Scientist: A loop phenylalanine stands out at this site on the target, a DUF4440 domain-containing protein from Burkholderiales. The binder is an 88-residue minibinder.

Target: MDAIRTAIEPSEAALRAAMLTNDVEALDALLDDNLVFTVPTGQVISKEDDLATHRAKLLRLDRLDVQETRACAIGEMILTTTKATLAGHFDGAAFDGVFAYTRLWRRSPAGWRVAAGHASQVT

Starting binder: SPLEAFREILEKLASGELDINEKNVRELMRRYRKFMAEIPEGQNEALISSLFFHALELAQAFKKGASKEELRRILRRYLKAVRAFEAQ

Co-folded model of the target and the binder:
């Protein structure tokens, strides 16, 4: 594991844990206030859109298994790509599939925060 | 409208008026994709995501050979999600 991946791995792990538990307080700390995120529907959502979905517990994950993660520096930011198997329910609909995430992490006084990202469905 | 056309075939599949078979599921998915492609910006994203995941559940269950009873249960939830989108 290279130095860039080592630097960001605790933040990626914290994000995964927050998603698994719908931990809105932890997500609030891990997401930049100006977040721009593209979800698998192609819609672009804000930080508040994401927090609202988790607050309502629309996404209920049973499993989030990382298959691979890559990281590189882009200036003072860190870009990560993660392929993971997600299983659970969204608004009562069961799913079990592979999703690919790209995240751009920005440093802040409180740590790393996701400033931008994209999720797509692989399977 | 694309929304109306999509809801109508979904209703017929959920009620049993149309048989759940490859032809009819393909047509449902065609109408679903047409509707999703034409959604105006600024819609309630959670409701749009619900439509996406219900379509995904149906497609995966059909591909796996789920029973007609299970498929109809999925279709009824999907229809409920469409009606929630319409009611906003």
């Amino acid at each position: 594991m290279d130095a860039i991946r080592t630097a960001i791995e605790p933040s990626e792990a914290a994000l995964r844990a927050a998603m698994l538990t719908n931990d809105v307080e932890a997500l609030d700390a891990l997401l930049d206030d100006n977040l721009v995120f593209t979800v698998p529907t192609g819609q672009v959502i804000s930080k508040e859109d994401d927090l609202a979905t988790h607050r309502a517990k629309l996404l209920r994950l049973d499993r989030l298994d990382v298959q691979e993660t890559r990281a590189c520096a882009i200036g003072e930011m860190i870009l990560t790509t993660t392929k993971a198997t997600l299983a659970g329910h969204f608004d009562g609909a069961a799913f079990d599939g592979v999703f690919a995430y790209t995240r751009l992490w920005r440093r802040s006084p409180a740590g790393w925060r996701v400033a931008a990202g994209h999720a797509s469905q692989v399977t | 409208s694309p929304l109306e056309a999509f809801r109508e075939i979904l209703e017929k599949l959920a009620s049993g008026e149309l048989d759940i078979n490859e032809k009819n599921v393909r047509e449902l998915m065609r109408r679903y994709r047409k509707f999703m492609a034409e959604i105006p910006e600024g819609q309630n994203e959670a409701l749009i995501s619900s439509l996406f995941f219900h379509a995904l559940e149906l497609a995966q269950a059909f591909k796996k050979g789920a029973s007609k009873e299970e498929l109809r249960r999925i279709l009824r939830r999907y229809l409920k999600a469409v009606r929630a989108f319409e009611a906003q």

Colleague: That is the target's Phe90, which meets the binder's third helix. All structures and binding effects here are computed predictions, not laboratory measurements.

Scientist: What does mutating the binder's glutamate 45 to leucine do?

Colleague: It is predicted to diminish binding sharply. Glu45, in the third helix, lies against the target's Gln43 and Ile45. Leucine might seem to suit an isoleucine neighbour, but the candidate has no reliable docking, leaving the cause unclear.

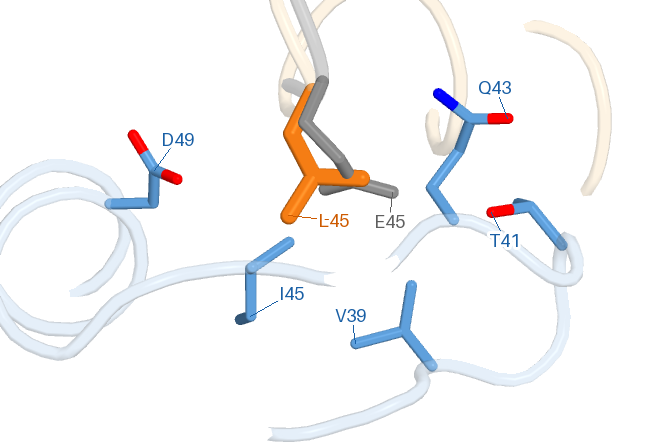
Glutamate 45 to leucine, overlaid on the earlier pose near target Gln43 and Ile45, with the old side chain gray, the new orange and target residues blue. Here and below, any dashes link polar atoms that lie close in one sampled model; only those that persist from model to model count as bonds in the text.

Scientist: And glutamate 57 to methionine, along the same helix?

Colleague: Predicted binding is far weaker. Glu57 rests on the target's Ala93 and Ala94 and hydrogen-bonds to the Ala94 backbone. Methionine lacks the carboxylate, which may be why no dependable complex emerges.

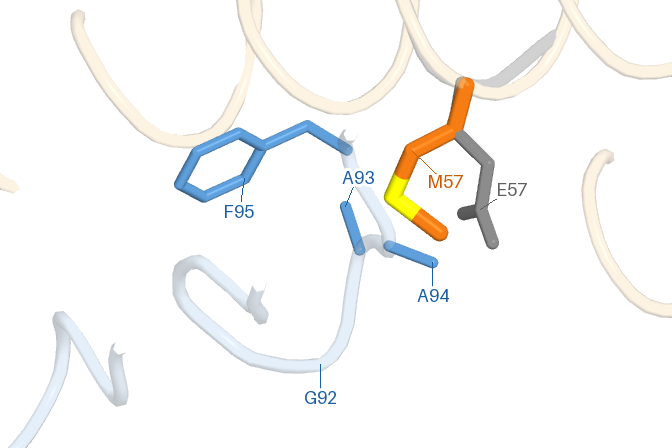
Glutamate 57 to methionine, overlaid on the earlier pose near target Ala93 and Ala94.

Scientist: Histidine 54 to isoleucine?

Colleague: A much poorer predicted binder. His54 sits against the target's Asp91 and Ala93, whereas isoleucine only grazes Ala93. The binder also loses Glu57's backbone bond and Phe52's contact with target Gln121. A branched, nonpolar side chain probably fits this polar loop badly.

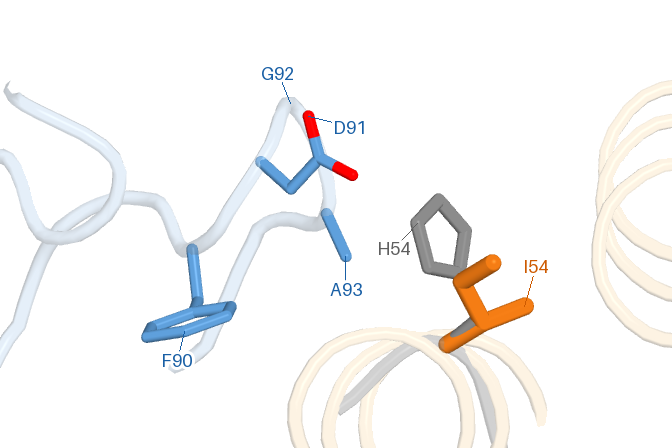
Histidine 54 to isoleucine beside target Asp91 and Ala93.

Scientist: Suppose we combine glutamate 45 to leucine, phenylalanine 52 to leucine, phenylalanine 53 to tyrosine and glutamine 60 to arginine.

Colleague: That comes out far behind in the prediction, with no trustworthy placement. It alters both rings facing the target: Phe52, on Pro40, Thr41 and Gln121, and Phe53, on Phe90 and Phe95. Yet Leu45 is damaging alone, so the other mutations can't be judged.

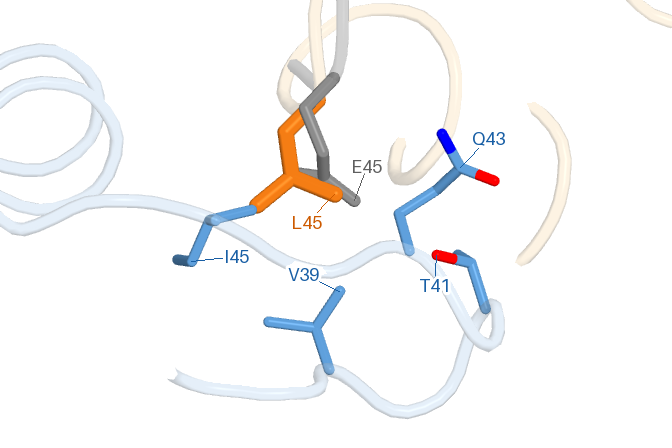
Glutamate 45 to leucine, overlaid on the earlier pose near target Val39, Gln43 and Ile45.

Scientist: What about isoleucine 48 to asparagine, phenylalanine 53 to leucine, leucine 56 to isoleucine and glutamine 60 to glutamate?

Colleague: Predicted binding is much weaker, and the docking is uncertain. Ile48 normally covers the target's Thr41 and Gln43, and Leu56 its Gln121. Making position 48 polar while shrinking 53 plausibly costs hydrophobic packing, though no mutation is isolated.

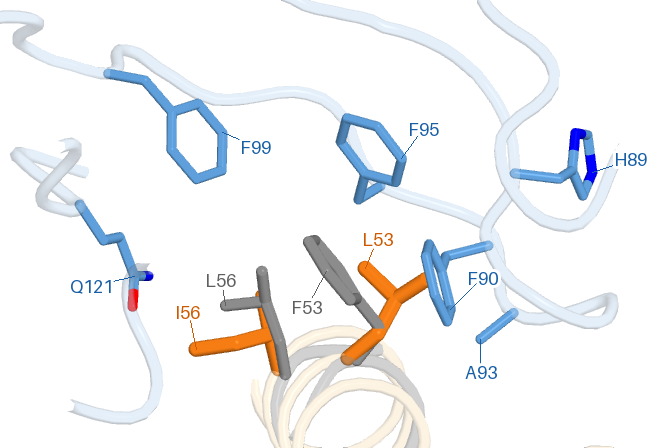
Phenylalanine 53 to leucine and leucine 56 to isoleucine, overlaid on the earlier pose near target Phe90, Phe95 and Gln121.

Scientist: Take tyrosine 32 to glutamine, glutamate 41 to proline, glutamate 45 to proline and serine 49 to leucine.

Colleague: Together they are predicted to diminish binding greatly, leaving no settled pose. Tyr32, in the second helix, and Glu41, in a loop, have no steady hold on the target, while Ser49 touches its Phe90. Proline at 45 could disturb the interface helix, but that is a guess.

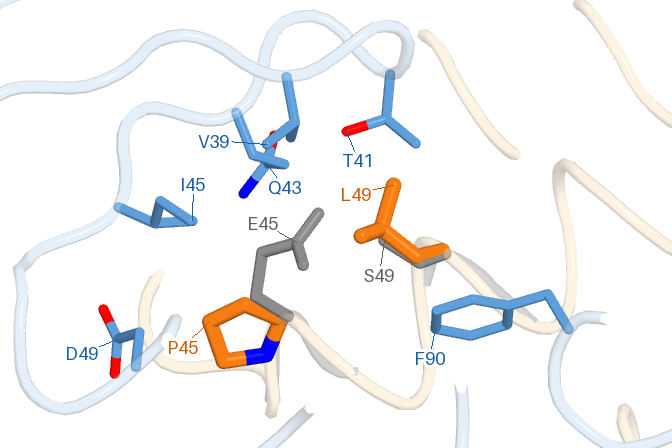
Glutamate 45 to proline and serine 49 to leucine, overlaid on the earlier pose near target Ile45 and Phe90.

Scientist: Phenylalanine 52 to tyrosine?

Colleague: It is predicted to boost binding and becomes the current lead. The ring stays on the target's Pro40 and Thr41 and now hydrogen-bonds to Gln121, presumably through its added hydroxyl. The binder's Leu56 also gains contact with target Phe95.

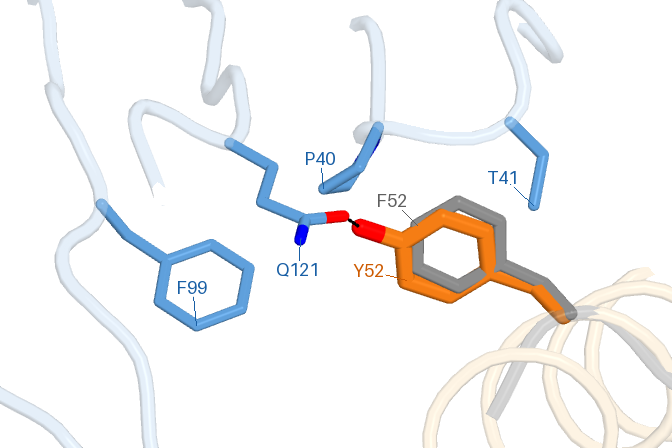
Phenylalanine 52 to tyrosine beside target Pro40, Thr41 and Gln121.

Scientist: Now add leucine 3 to lysine, alanine 46 to glutamine, serine 49 to leucine and leucine 56 to methionine.

Colleague: This candidate comes out ahead in the prediction, so all four join Tyr52 in the current lead. Where alanine hardly reaches, Gln46 hydrogen-bonds to the target's Thr53 and rests on Leu58. Leu49 adds target Val39 to its Phe90 contact, and Met56 adds Phe99 to Phe95 and Gln121. The binder's Glu45 trades target Gln43 for Asp49, while Lys3, in the first helix, makes no steady contact. Longer side chains seem to fill the site better, though the credit can't be divided.

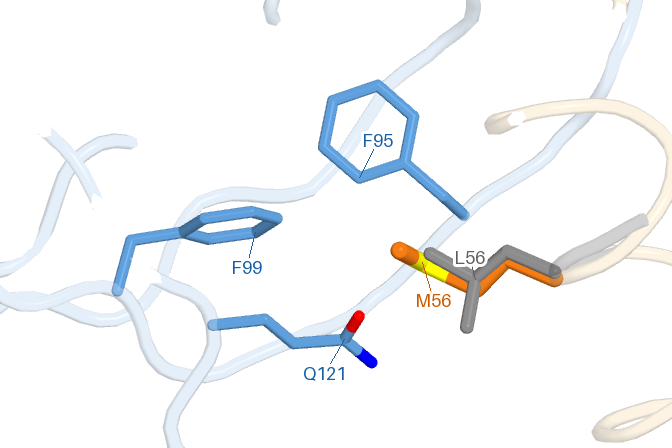
Leucine 56 to methionine beside target Phe95, Phe99 and Gln121.

Scientist: How does glutamine 60 to tryptophan fare?

Colleague: Predicted binding becomes far weaker. In the current lead, Gln60 hydrogen-bonds to the backbone of target Asp96, but tryptophan finds no lasting contact. Although the binder's Phe53 gains target Phe99, Gln46 loses Thr53 and Met56 loses Phe95, suggesting the bulky ring unsettles the helix's fit.

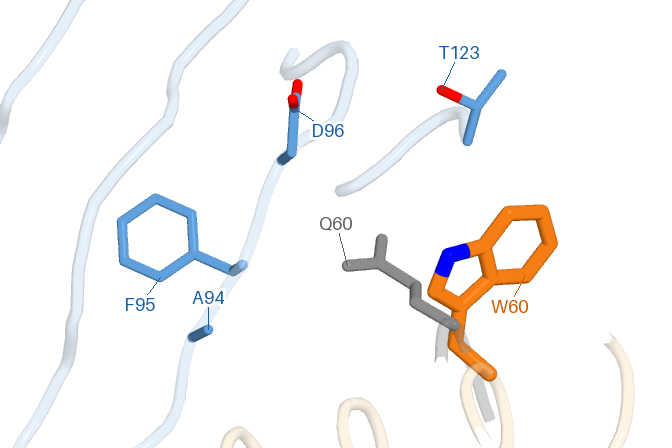
Glutamine 60 to tryptophan near target Phe95, Asp96 and Thr123.

Scientist: Serine 50 to glycine, phenylalanine 53 to isoleucine, glutamate 57 to aspartate and glutamine 60 to phenylalanine?

Colleague: That is a far poorer predicted binder, without a credible bound arrangement. It removes the Ser50 and Gln60 side chains, which hydrogen-bond to the target's Asp91 and Asp96 backbone respectively, along with Phe53's ring. Any of these could matter.

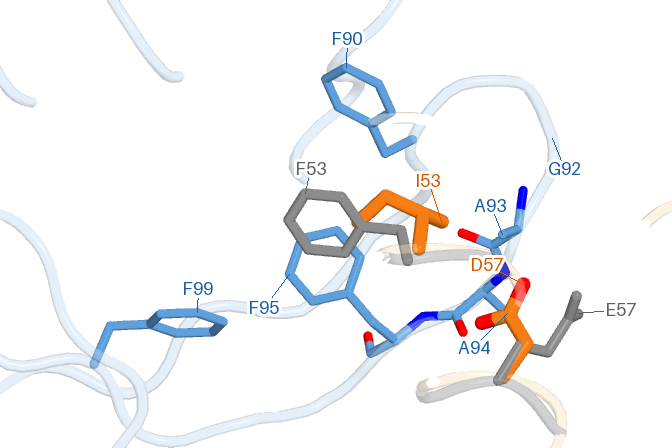
Phenylalanine 53 to isoleucine and glutamate 57 to aspartate, overlaid on the earlier pose near target Phe90, Ala94 and Phe95.

Scientist: Consider methionine 36 to tyrosine, glutamate 45 to lysine, tyrosine 52 to methionine and phenylalanine 53 to leucine.

Colleague: They come out far behind in the prediction, and the placement is unreliable. Met36, in the second helix, only brushes the target's Thr41, so I suspect the loss of the rings at 52 and 53.

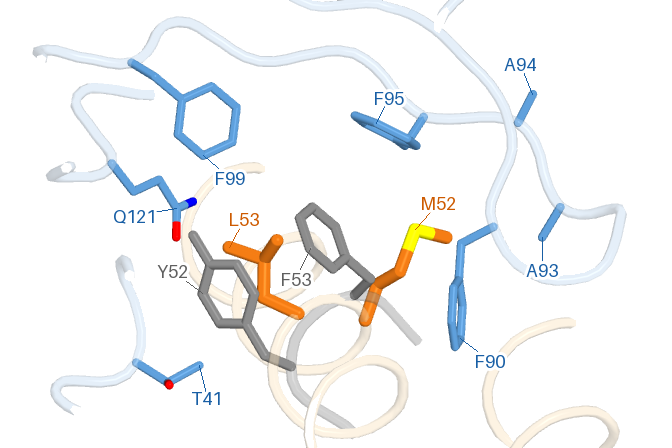
Tyrosine 52 to methionine and phenylalanine 53 to leucine near target Thr41, Phe90, Phe95 and Gln121.

Scientist: And alanine 5 to glutamate, glutamate 45 to lysine, glutamine 46 to alanine and tyrosine 52 to phenylalanine?

Colleague: Predicted binding is weaker. Lys45 turns a like-charge pairing with the target's Asp49 into a salt bridge, but Ala46 and Phe52 give up the hydrogen bonds to its Thr53 and Gln121. Those reversions may outweigh the bridge. Glu5, in the first helix, has no steady target contact.

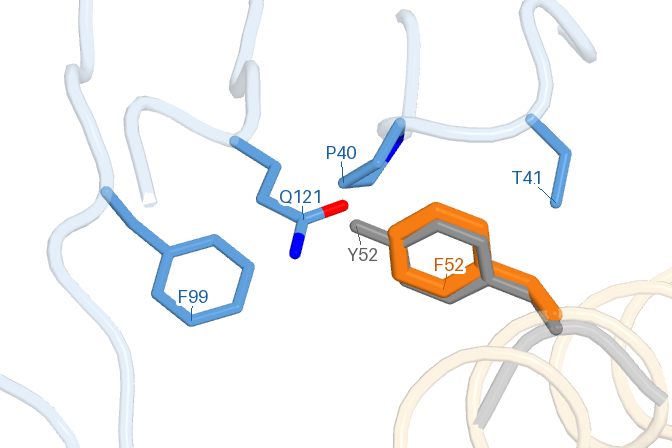
Tyrosine 52 to phenylalanine beside target Pro40, Thr41 and Gln121.

Scientist: Histidine 54 to arginine?

Colleague: Predicted binding is about level, and His54 stays. Arginine keeps the contact with target Ala93 and makes a salt bridge and a backbone hydrogen bond with Asp91. The contacts don't explain why this brings no gain.

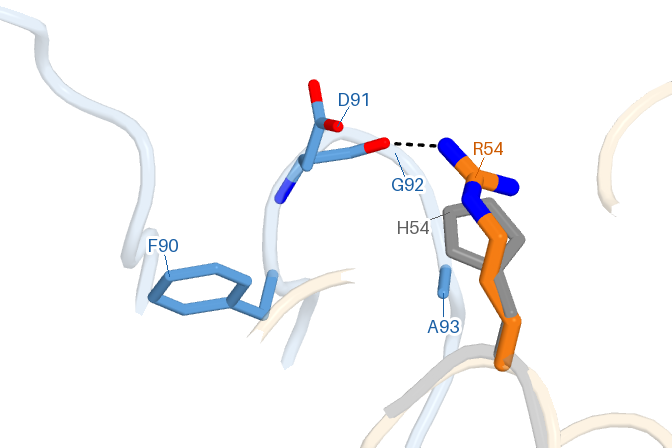
Histidine 54 to arginine beside target Asp91 and Ala93.

Scientist: Glutamine 46 to lysine?

Colleague: It roughly ties in the prediction, so Gln46 remains. Lysine lies along the target's Thr53 and Leu58 without the hydrogen bond. The binder's Met36 and Glu41 pick up target Gln43, while His54 loses Asp91 and Gln60 loses its backbone bond. These shifts may cancel out.

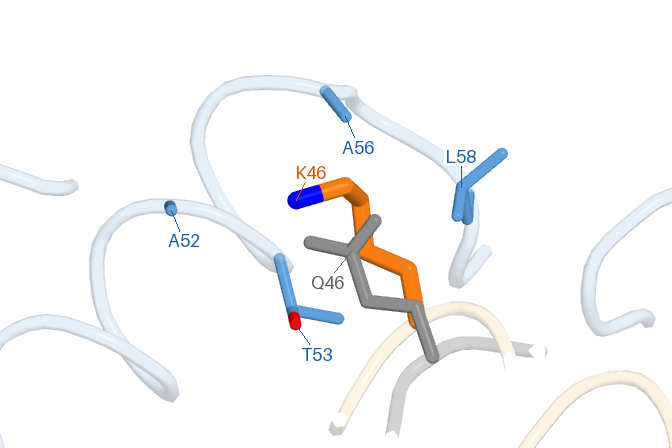
Glutamine 46 to lysine beside target Thr53 and Leu58.

Scientist: What happens with phenylalanine 53 to glutamate?

Colleague: It is predicted to diminish binding severely, and no convincing pose forms. Phe53 nestles against the target's Phe90 and Phe95, where a carboxylate would probably shed water without finding a polar partner.

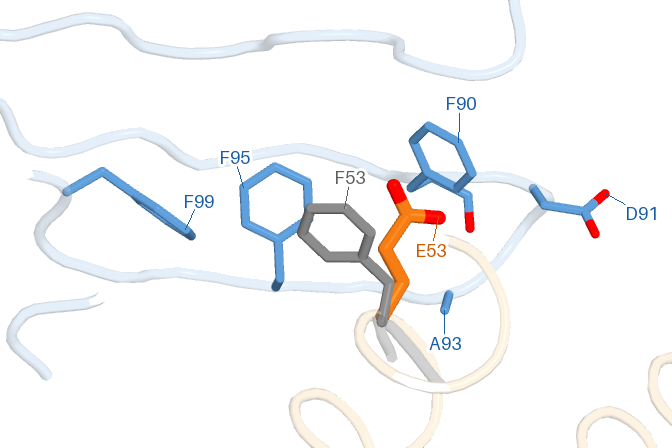
Phenylalanine 53 to glutamate, overlaid on the earlier pose near target Phe90 and Phe95.

Scientist: Glutamate 45 to glutamine, leucine 49 to phenylalanine, phenylalanine 53 to leucine and glutamate 57 to aspartate?

Colleague: The candidate is a much poorer predicted binder, although many contacts survive. Leu53 still meets both target phenylalanines, and Asp57 keeps the Ala94 bond but loses Ala93. Phe49 swaps target Val39 for Pro40, Gln45 swaps Asp49 for Gln43, and Met56 loses Phe95. The fit may be looser, but no single cause stands out.

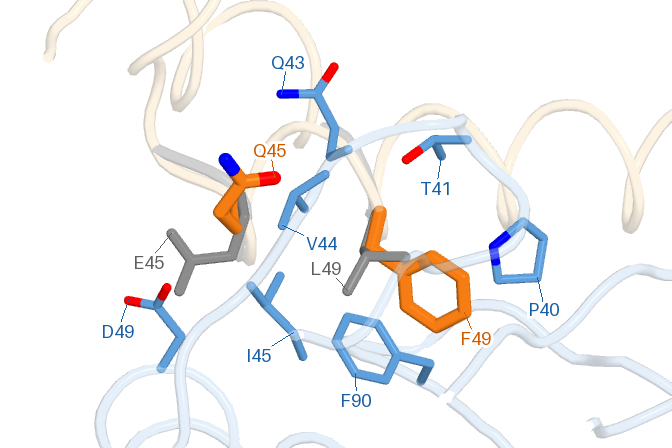
Glutamate 45 to glutamine and leucine 49 to phenylalanine near target Pro40, Gln43, Ile45 and Phe90.

Scientist: And methionine 36 to phenylalanine, tyrosine 52 to leucine, histidine 54 to methionine and arginine 77 to lysine?

Colleague: They come out far behind in the prediction, with no dependable docking. Met36 and the fourth helix's Arg77 hardly touch the target by now. Likelier causes are losing Tyr52's bond to target Gln121 and His54's polar ring beside Asp91.

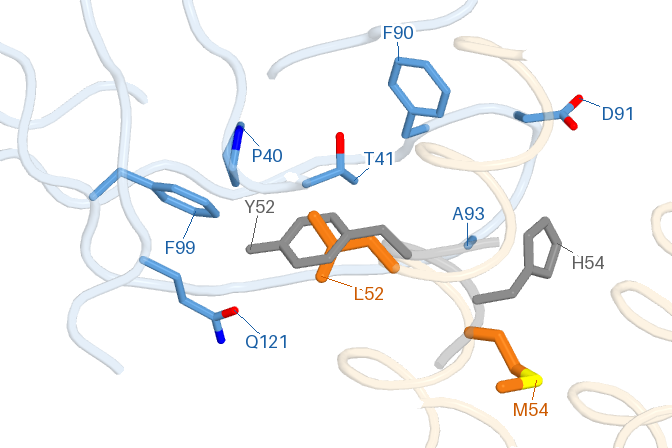
Tyrosine 52 to leucine and histidine 54 to methionine, overlaid on the earlier pose near target Pro40, Asp91 and Gln121.

Scientist: Which design is best overall?

Colleague: The current lead, carrying Lys3, Gln46, Leu49, Tyr52 and Met56. It is a better predicted binder than the start, with a confidently modelled interface.

Final binder: SPKEAFREILEKLASGELDINEKNVRELMRRYRKFMAEIPEGQNEQLILSLYFHAMELAQAFKKGASKEELRRILRRYLKAVRAFEAQ

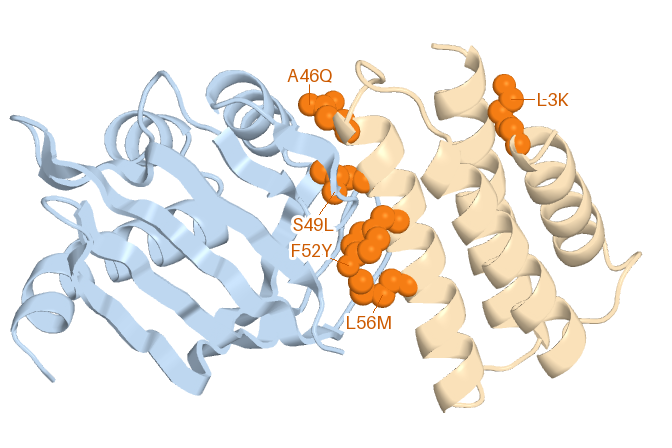
The final complex, with the target pale blue, the binder pale orange and side chains that differ from the start as orange spheres.

Scientist: So what does this target want?

Colleague: The predictions favor a helix with a hydrophobic centre: Phe53 against the target's Phe90 and Phe95, and Tyr52 covering its Pro40 and Thr41 while bonding to Gln121. Ile48, Leu49 and Met56 flank them, though none is tested alone.

Around that centre they favor polar binder residues: Glu57 and Gln60 reaching the target's backbone, Ser50 and histidine or arginine at 54 beside its Asp91, and glutamine or lysine at 46 beside its Thr53. Glu45 remains despite the like charge nearby. They disfavor a negative charge at 53 and the nonpolar replacements tried at 45, 54, 57 and 60, and an extra salt bridge is no guarantee of stronger predicted binding.